Biochemist: The target is an AP endonuclease from Bifidobacteriaceae, possibly just one domain of it, and the binder is a 126-residue nanobody.

Target sequence: MTTIGINTLVYMSELNDGTPQSAILPVIAAHGVTLAEVRREYITEDGEFDAIAAAAKKHGLDLFYSVPESITIDGAAHPNFTGFLDEAKRMGVKNVKFNQGDVKDVDASVIAGLDAEAAAHGVTLTIENDQTPQNGTFACTEASLAHIAEVGGRIGYTFDLGNWFWRGENADEAFAKLREKITVFHLKNVNGAASREELSTTMLEDGVIDWRAMLPQLDPEVPVFLEFPIEADHVGEQVATLRSAVA

Starting nanobody: QVQLVESGGGSVQAGGSLRLSCAASGNTSDIFAVGWFRQAPGKEREGVAALIVGEGVTYYADSVKGRFTVSLDNAKNTVYLQMNSLKPEDTALYYCAAKVGPDGFNWRRTKYFDYWGQGTQVTVSA

Predicted complex (target, then binder):
């Protein structure tokens, strides 16, 4: 049974108005969702880590954690890698997502160290294809994942369906080539505009990506997150749409 | 590789108006959002206003809401900050900043913007 999650980016308007993520988690749970992904860039006070943990426990949510930092920099782990994992452990999260950085180029011992530390903190790790040329191209993503596999690494892959459009790359082709590596799936749809200035996410039924054809091809253990801005009064509809598609 | 150049700063008496400009050049098609920040003497740099490109969504700090307006002229690749009803507390060095892509975006935080202008001084006398 596919687990549906909500990344707090869904509530970008509320986040940018200053609503803490701990206050968003009960809203997520009210949609019948048991998995949320919180974002480090919206944690601005130390006490929010504890508030997130408490809200997740109170409302029966499992947590993932998105850290918008490179997992490796200049051939080594990010200088604050342990700090990010300490935050994750403090919140009781299951997975921590990073940007790729130069992970495709680091020694095998660096990747082994990242894995050992993740295991010691009780978390799994993923890297993501984001919207940047450094961390989001098919070539970069494929090289990172291939290197991790070659050295026996355990770092998984958060596949972001819509981000390929910001790189001018074909999402269907990327999915077909990478699907066996996917351990977390970020679902969004896009209008398909040719210019980045006009390119935007849409409601799931309104975009150009046939995401319904992709979801049955995922391993059932791969969680699927809504991960795009949605007006609050439309979130229930989008959750129902996704739930129907994975049923 | 985006370059940002602010202009339009200056001195004005309380109650006056100024319009700041932030001209962007280089690979501007990758810009997701433009933010205005300010740093008053002895204070940390703070977010003032921001605009998300494409959708046109804007955000404002409570201290400037209703007085400042951010806008975009796509033809000129220029973001404006219209500052009305200026107060001495608005005296600061004003910066524009650009964010590439939505990942890690928080309009209030300097860390999450990728490119910065040099700043333009605004001085509001009592």
């Amino acid at each position: 049974m596919t687990t549906i999650g909500i990344n707090t980016l869904v509530y970008m308007s509320e986040l940018n108005d200053g609503t803490p993520q701990s206050a968003i988690l009960p809203v997520i749970a009210a949609h019948g969702v048991t998995l949320a992904e919180v974002r480090r860039e919206y944690i601005t006070e130390d006490g929010e880590f504890d508030a997130i943990a408490a809200a997740a426990k109170k409302h029966g949510l499992d947590l993932f954690y998105s850290v918008p930092e490179s997992i490796t920099i200049d051939g080594a782990a990010h200088p604050n890698f342990t700090g990010f994992l300490d935050e994750a452990k403090r919140m009781g999260v299951k997975n921590v997502k990073f940007n790729q950085g130069d992970v495709k180029d680091v020694d095998a011992s660096v990747i082994a160290g990242l894995d050992a530390e993740a295991a010691a903190h009780g978390v799994t790790l993923t890297i993501e294809n984001d919207q940047t040329p450094q961390n989001g191209t098919f070539a970069c993503t494929e090289a990172s994942l291939a290197h991790i596999a070659e050295v026996g690494g355990r770092i998984g892959y958060t596949f972001d369906l819509g981000n390929w459009f910001w790189r001018g790359e074909n999402a269907d082709e990327a999915f077909a080539k990478l699907r066996e590596k996917i351990t977390v799936f970020h679902l969004k749809n896009v209008n398909g505009a040719a210019s980045r200035e006009e390119l935007s996410t849409t409601m799931l039924e309104d975009g150009v990506i046939d995401w319904r054809a992709m979801l049955p091809q995922l391993d059932p253990e791969v969680p699927v997150f809504l991960e795009f801005p949605i007006e609050a009064d439309h979130v229930g509809e989008q959750v129902a749409t996704l739930r129907s598609a994975v049923a | 590789q985006v370059q940002l150049v602010e202009s339009g700063g200056g001195s004005v008496q309380a109650g006056g108006s100024l319009r700041l400009s932030c001209a962007a050049s280089g690979n501007t098609s990758d810009i997701f959002a433009v933010g205005w920040f300010r740093q008053a003497p002895g204070k940390e740099r703070e977010g003032v206003a921001a605009l998300i490109v494409g959708e046109g969504v804007t955000y404002y700090a409570d201290s400037v809401k209703g007085r400042f307006t951010v806008s975009l002229d796509n033809a000129k690749n220029t973001v404006y900050l219209q500052m009305n009803s200026l107060k001495p507390e608005d005296t600061a060095l004003y910066y524009c900043a650009a964010k590439v892509g939505p990942d890690g975006f928080n309009w209030r935080r300097t860390k999450y913007f990728d490119y910065w202008g040099q700043g333009t001084q605004v001085t509001v006398s009592a």

What is the site like?

Structural biologist: It is largely loops, with some helix and strand, and mixes charged, polar and hydrophobic side chains. All structures and binding outcomes here are model predictions, not measurements. Numbering runs sequentially along each chain, with no antibody scheme. Each step alters the nanobody and is compared with the parent sequence, the best design so far.

Biochemist: Take p.Asp30Leu in CDR1, where the aspartate forms salt bridges with target Arg167 and Arg196. Is the predicted effect on affinity positive, negative or null?

Structural biologist: Strongly negative, and the model cannot place the variant reliably. Leucine has no charge to offer those arginines, which probably costs an anchor.

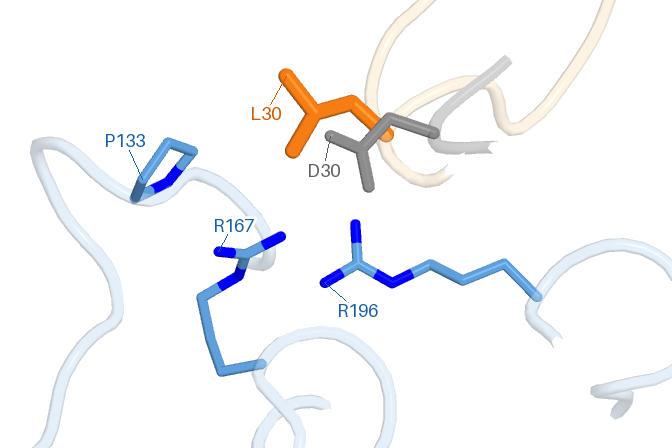
The p.Asp30Leu site with target Pro133, Arg167 and Arg196; in close-ups the old side chain is gray, the new one orange and target residues blue. Dashes in these pictures mark polar contacts in a single prediction; some don't hold up in repeat predictions, and the text doesn't count them.

Biochemist: Next, p.Asp103Tyr, p.Asn106Ile and p.Trp107Leu together in CDR3. Asp103 pairs with target Arg39 and Lys97, despite acidic neighbors. Asn106 hydrogen-bonds to the target's Glu41 backbone and rests against its Tyr42. Trp107 lies against target Asn16 and bonds to its backbone. Is this a stronger or weaker predicted binder?

Structural biologist: A much weaker one, with no dependable pose. Losing the charge and the side-chain hydrogen bonds could explain it, but no single replacement can be blamed.

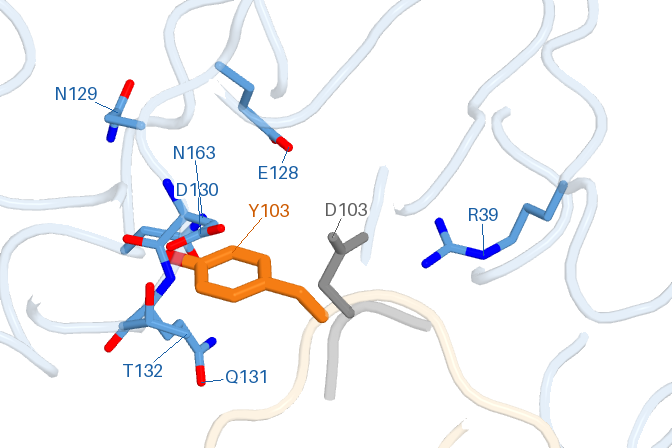
The p.Asp103Tyr site, overlaid on the parent's pose, with target residues including Arg39, Glu128 and Asp130.

Biochemist: In CDR2, Ile52 sits against target Met12. With p.Ile52Ser, would you expect stronger or weaker binding?

Structural biologist: Weaker, by prediction. Serine makes no lasting contact and is probably too small and polar to cover the methionine.

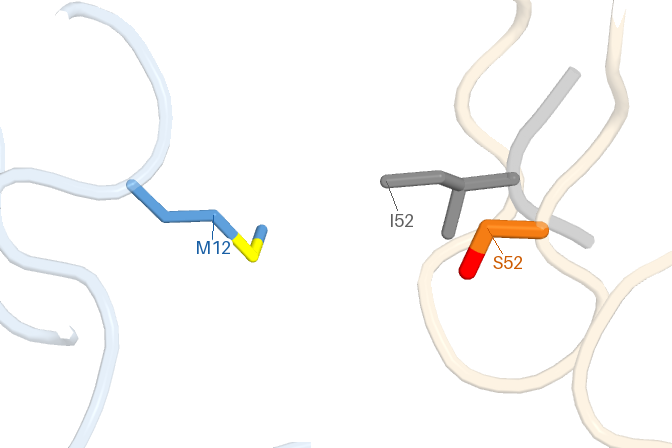
The p.Ile52Ser site with target Met12.

Biochemist: Now p.Gly104Ile, p.Phe105Gln and p.Tyr112Phe, all in CDR3. The backbones of Gly104 and Phe105 hydrogen-bond to target Glu41 and Tyr42 respectively, and Tyr112 leans on that same Glu41. What is the computed effect?

Structural biologist: Sharply negative, with no trustworthy placement. New side chains may distort the loop that presents those backbone groups, though this step cannot separate their effects.

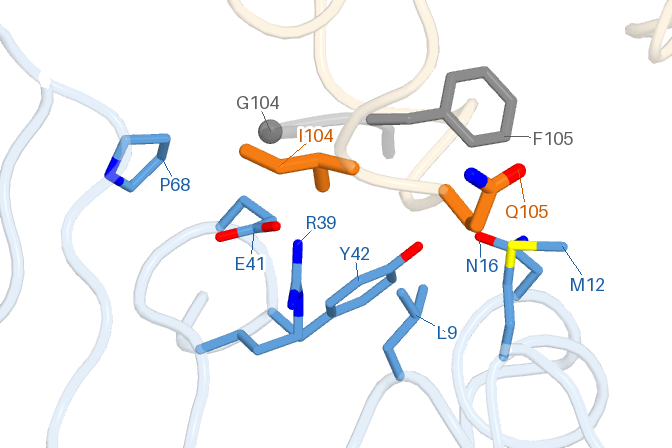
The p.Phe105Gln and p.Gly104Ile sites, overlaid on the parent's pose, with target residues including Met12, Glu41 and Tyr42.

Biochemist: Lys111 in CDR3 forms a salt bridge with target Glu69. Which describes p.Lys111Ile in the model, stronger or weaker than the parent sequence?

Structural biologist: Weaker. Isoleucine finds no steady partner, and the nanobody's Asp103 now sits near the like-charged target Glu227. The lost ion pair is the simplest explanation.

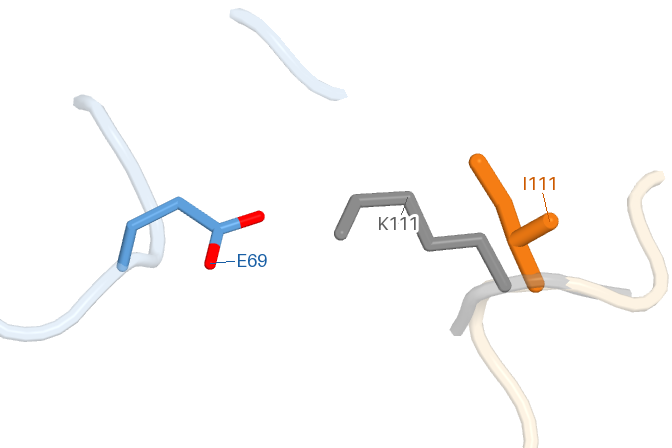
The p.Lys111Ile site with target Glu69.

Biochemist: Back to Asp30 and its salt bridges with target Arg167 and Arg196. If p.Asp30Thr were made, how would you call the prediction?

Structural biologist: Weaker, though less drastically than with leucine. Threonine holds no consistent contact. Since both neutral replacements lose ground, the charge seems to matter, and polarity alone is not enough.

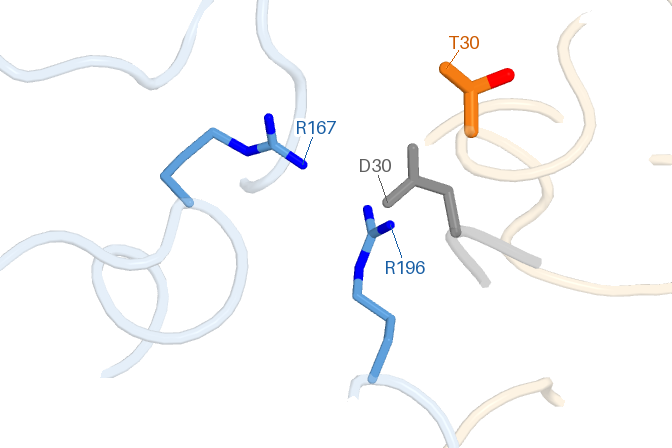
The p.Asp30Thr site with target Arg167 and Arg196.

Biochemist: What about p.Gly104Ser alone, where the backbone bonds to target Glu41? Positive, negative or null?

Structural biologist: Strongly negative in the model, which settles on no convincing pose. Both variants with a side chain here fare badly, suggesting that space is tight or that the loop needs backbone angles favored by glycine.

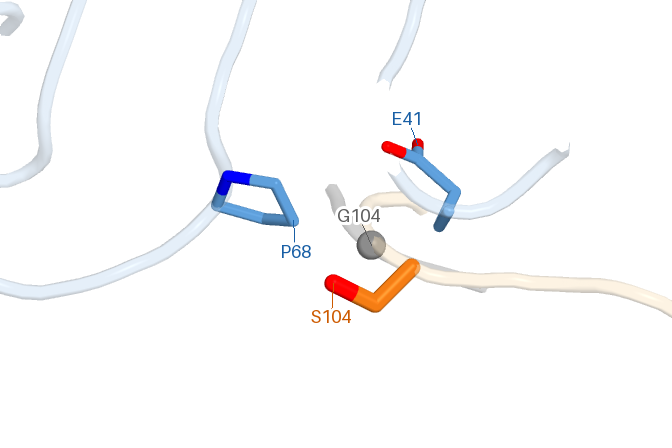
The p.Gly104Ser site with target Glu41 and Pro68.

Biochemist: Pro102 in CDR3 rests against target Gln131. Is p.Pro102Asp predicted to bind more strongly or more weakly?

Structural biologist: More strongly, and it becomes the parent sequence. Aspartate still touches Gln131, hydrogen-bonds to it through backbone and side chain, and pairs with target Lys188, although target Glu227 is close. The nanobody's Asp103 also gains a hydrogen bond to target Asn99. Proline lacks a backbone NH and restricts the loop, so replacing it may be what permits the backbone bond.

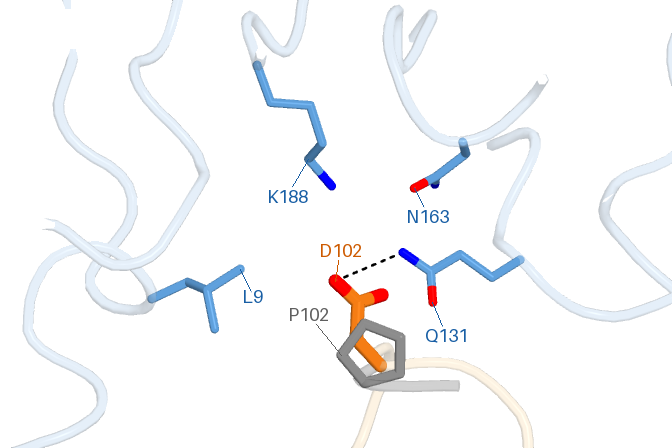
The p.Pro102Asp site with target Leu9, Gln131, Asn163 and Lys188.

Biochemist: Consider p.Ser29Phe in CDR1 with p.Asp102Leu and p.Arg109Leu in CDR3. Ser29 touches target Arg196 and bonds to it through the backbone, Asp102 has the contacts just described, and Arg109 lies against target Thr44. Would you expect a stronger or weaker binder?

Structural biologist: Stronger, by prediction, and all three replacements enter the parent sequence. Phe29 nestles against target Trp166, Ser195 and Arg196. Leu102 gives up the salt bridge but keeps the backbone bond to target Gln131 and reaches target Leu9. Leu109 stays on target Thr44. The nanobody's Ile31 and Val53 engage target Arg196, while its Val53 and Gly54 release target Glu197. Added hydrophobic contact plausibly helps, but the credit cannot be divided.

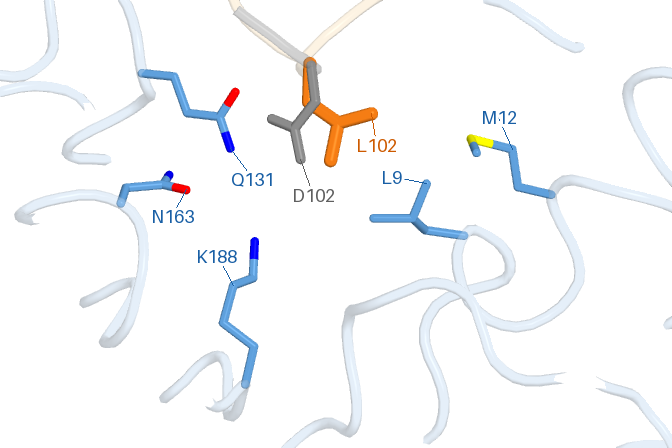
The p.Asp102Leu site with target residues including Leu9, Met12 and Gln131.

Biochemist: Then p.Trp107Phe, where tryptophan touches target Asn16 and hydrogen-bonds to its backbone. What is the modelled effect on affinity?

Structural biologist: Positive, so this is the new parent sequence. Phenylalanine stays against Asn16 without the hydrogen bond, and the nanobody's Tyr59 loses its own bond to that residue. Meanwhile, framework Lys65 pairs with target Asp17, Phe105 meets target Met12, and Tyr112 meets target Glu69. The smaller ring may let its neighbors settle closer.

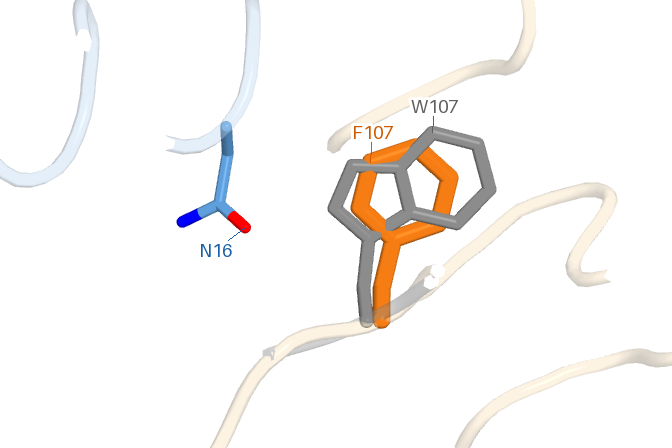
The p.Trp107Phe site with target Asn16.

Biochemist: Leu102 now touches target Leu9 and Met12, with its backbone bonded to target Gln131. Is p.Leu102Val a stronger or weaker predicted binder?

Structural biologist: Neither; it comes out about equal, so leucine stays. Valine loses Met12 but contacts Leu9 and Gln131. The nanobody's Tyr59 reaches target Ser13, and its Phe107 backbone bonds to target Asn16. Aspartate, leucine and valine all make the backbone bond to Gln131, which may matter more than the particular side chain.

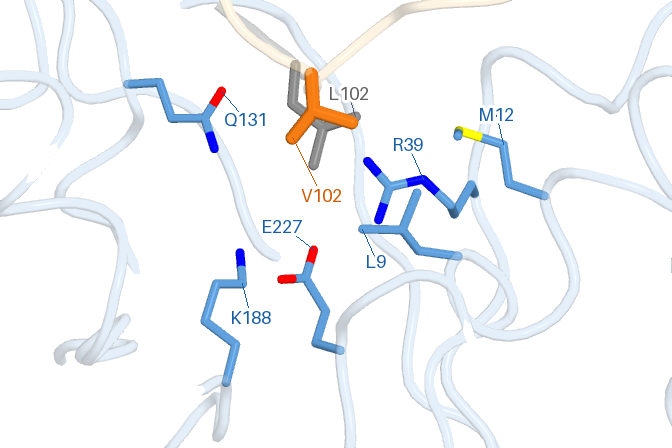
The p.Leu102Val site with target residues including Leu9, Met12 and Gln131.

Biochemist: Phe105 lies against target Met12, and its backbone bonds to target Tyr42. If p.Phe105Ile were made, what would the model say?

Structural biologist: Much weaker. The backbone bond survives, but the Met12 contact goes. The nanobody's Val53, Glu55 and Val100 also come away from target Arg196, Ser200 and Thr132 respectively. Hydrophobicity alone seems insufficient, and the ring's reach and flat shape may help seat the whole interface.

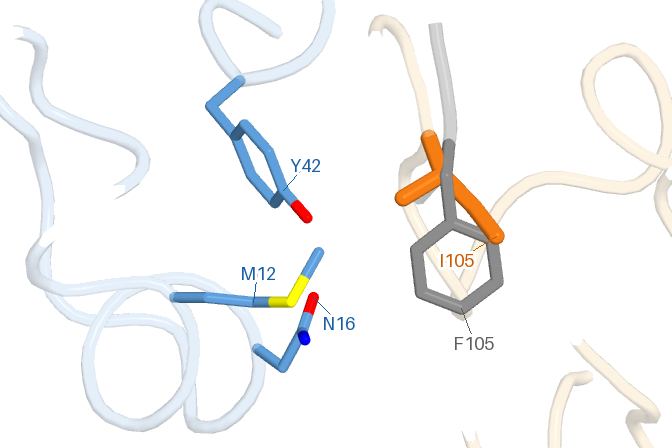
The p.Phe105Ile site with target Met12, Asn16 and Tyr42.

Biochemist: Suppose p.Phe105Ile comes with p.Thr28Ile in CDR1 and p.Gly101His in CDR3. Phe105 has those same contacts, Thr28 has no regular partner, and Gly101 only grazes target Gln131 and Thr132. Is the predicted effect positive, negative or null?

Structural biologist: Strongly negative, and the pose shifts. Ile28 finds no steady contact, His101 just brushes target Thr132, and Ile105 retains only its backbone bond. The nanobody's Phe29 and Ile31 let go of target Arg196, and its Glu55 leaves target Ser200. Since p.Phe105Ile does badly alone, it could account for the drop. The other replacements evidently fail to rescue it.

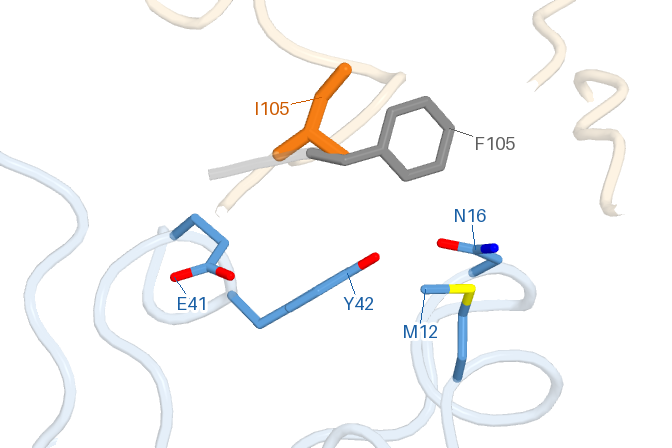
The p.Phe105Ile site in the combined variant, with target Met12, Asn16, Glu41 and Tyr42.

Biochemist: Asp103 pairs with target Arg39 and Lys97, touches target Pro68, and sits near the target's acidic Glu128 and Asp130. Is p.Asp103Glu expected to bind more strongly or more weakly?

Structural biologist: Neither; the prediction is comparable, and aspartate stays. Glutamate keeps the salt bridges and the Pro68 contact, adds a hydrogen bond to target Ser66, and remains near Glu128. The pocket appears to accept a carboxylate at either length.

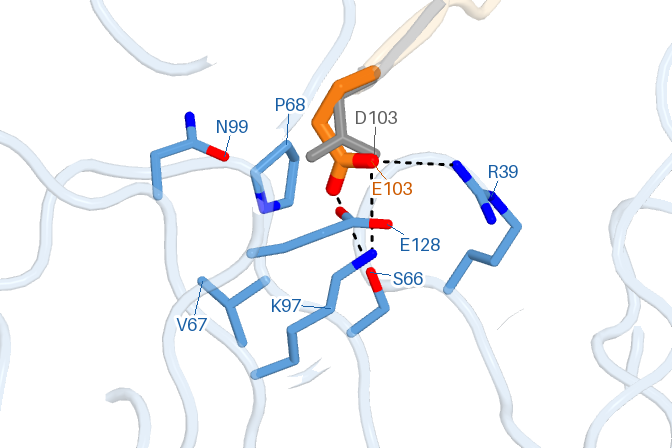
The p.Asp103Glu site with target residues including Arg39, Ser66, Lys97 and Glu128.

Biochemist: Which design is best overall?

Structural biologist: The one carrying p.Ser29Phe, p.Pro102Leu, p.Trp107Phe and p.Arg109Leu. It is predicted to bind far better than the start, with a confidently modelled interface.

Final sequence: QVQLVESGGGSVQAGGSLRLSCAASGNTFDIFAVGWFRQAPGKEREGVAALIVGEGVTYYADSVKGRFTVSLDNAKNTVYLQMNSLKPEDTALYYCAAKVGLDGFNFRLTKYFDYWGQGTQVTVSA

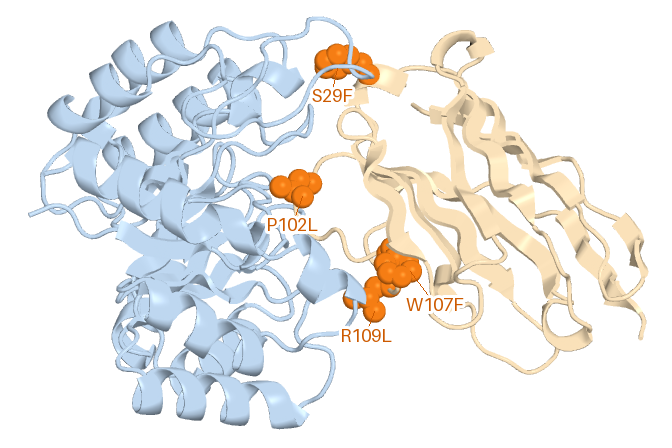
The whole final complex, with the target pale blue, the nanobody pale orange and side chains that differ from the start as orange spheres.

Biochemist: So what does this target want from a binder?

Structural biologist: The predictions favor matched charges: aspartate at nanobody position 30 for target Arg167, either acid at 103 for target Arg39 and Lys97, and lysine at 111 for target Glu69. Target Met12 is best covered by isoleucine at 52 and phenylalanine at 105. Glycine at 104 supports the stretch of backbone that bonds to target Glu41 and Tyr42.

They also favor a residue at 102 whose backbone can bond to target Gln131, with leucine and valine about equal, and phenylalanine over tryptophan at 107, beside target Asn16. Phenylalanine at 29 and leucine at 109 have support only as part of a combination.

By the same predictions, avoid neutralizing 30 or 111, putting a small polar residue at 52, adding a side chain at 104, or giving up the ring at 105.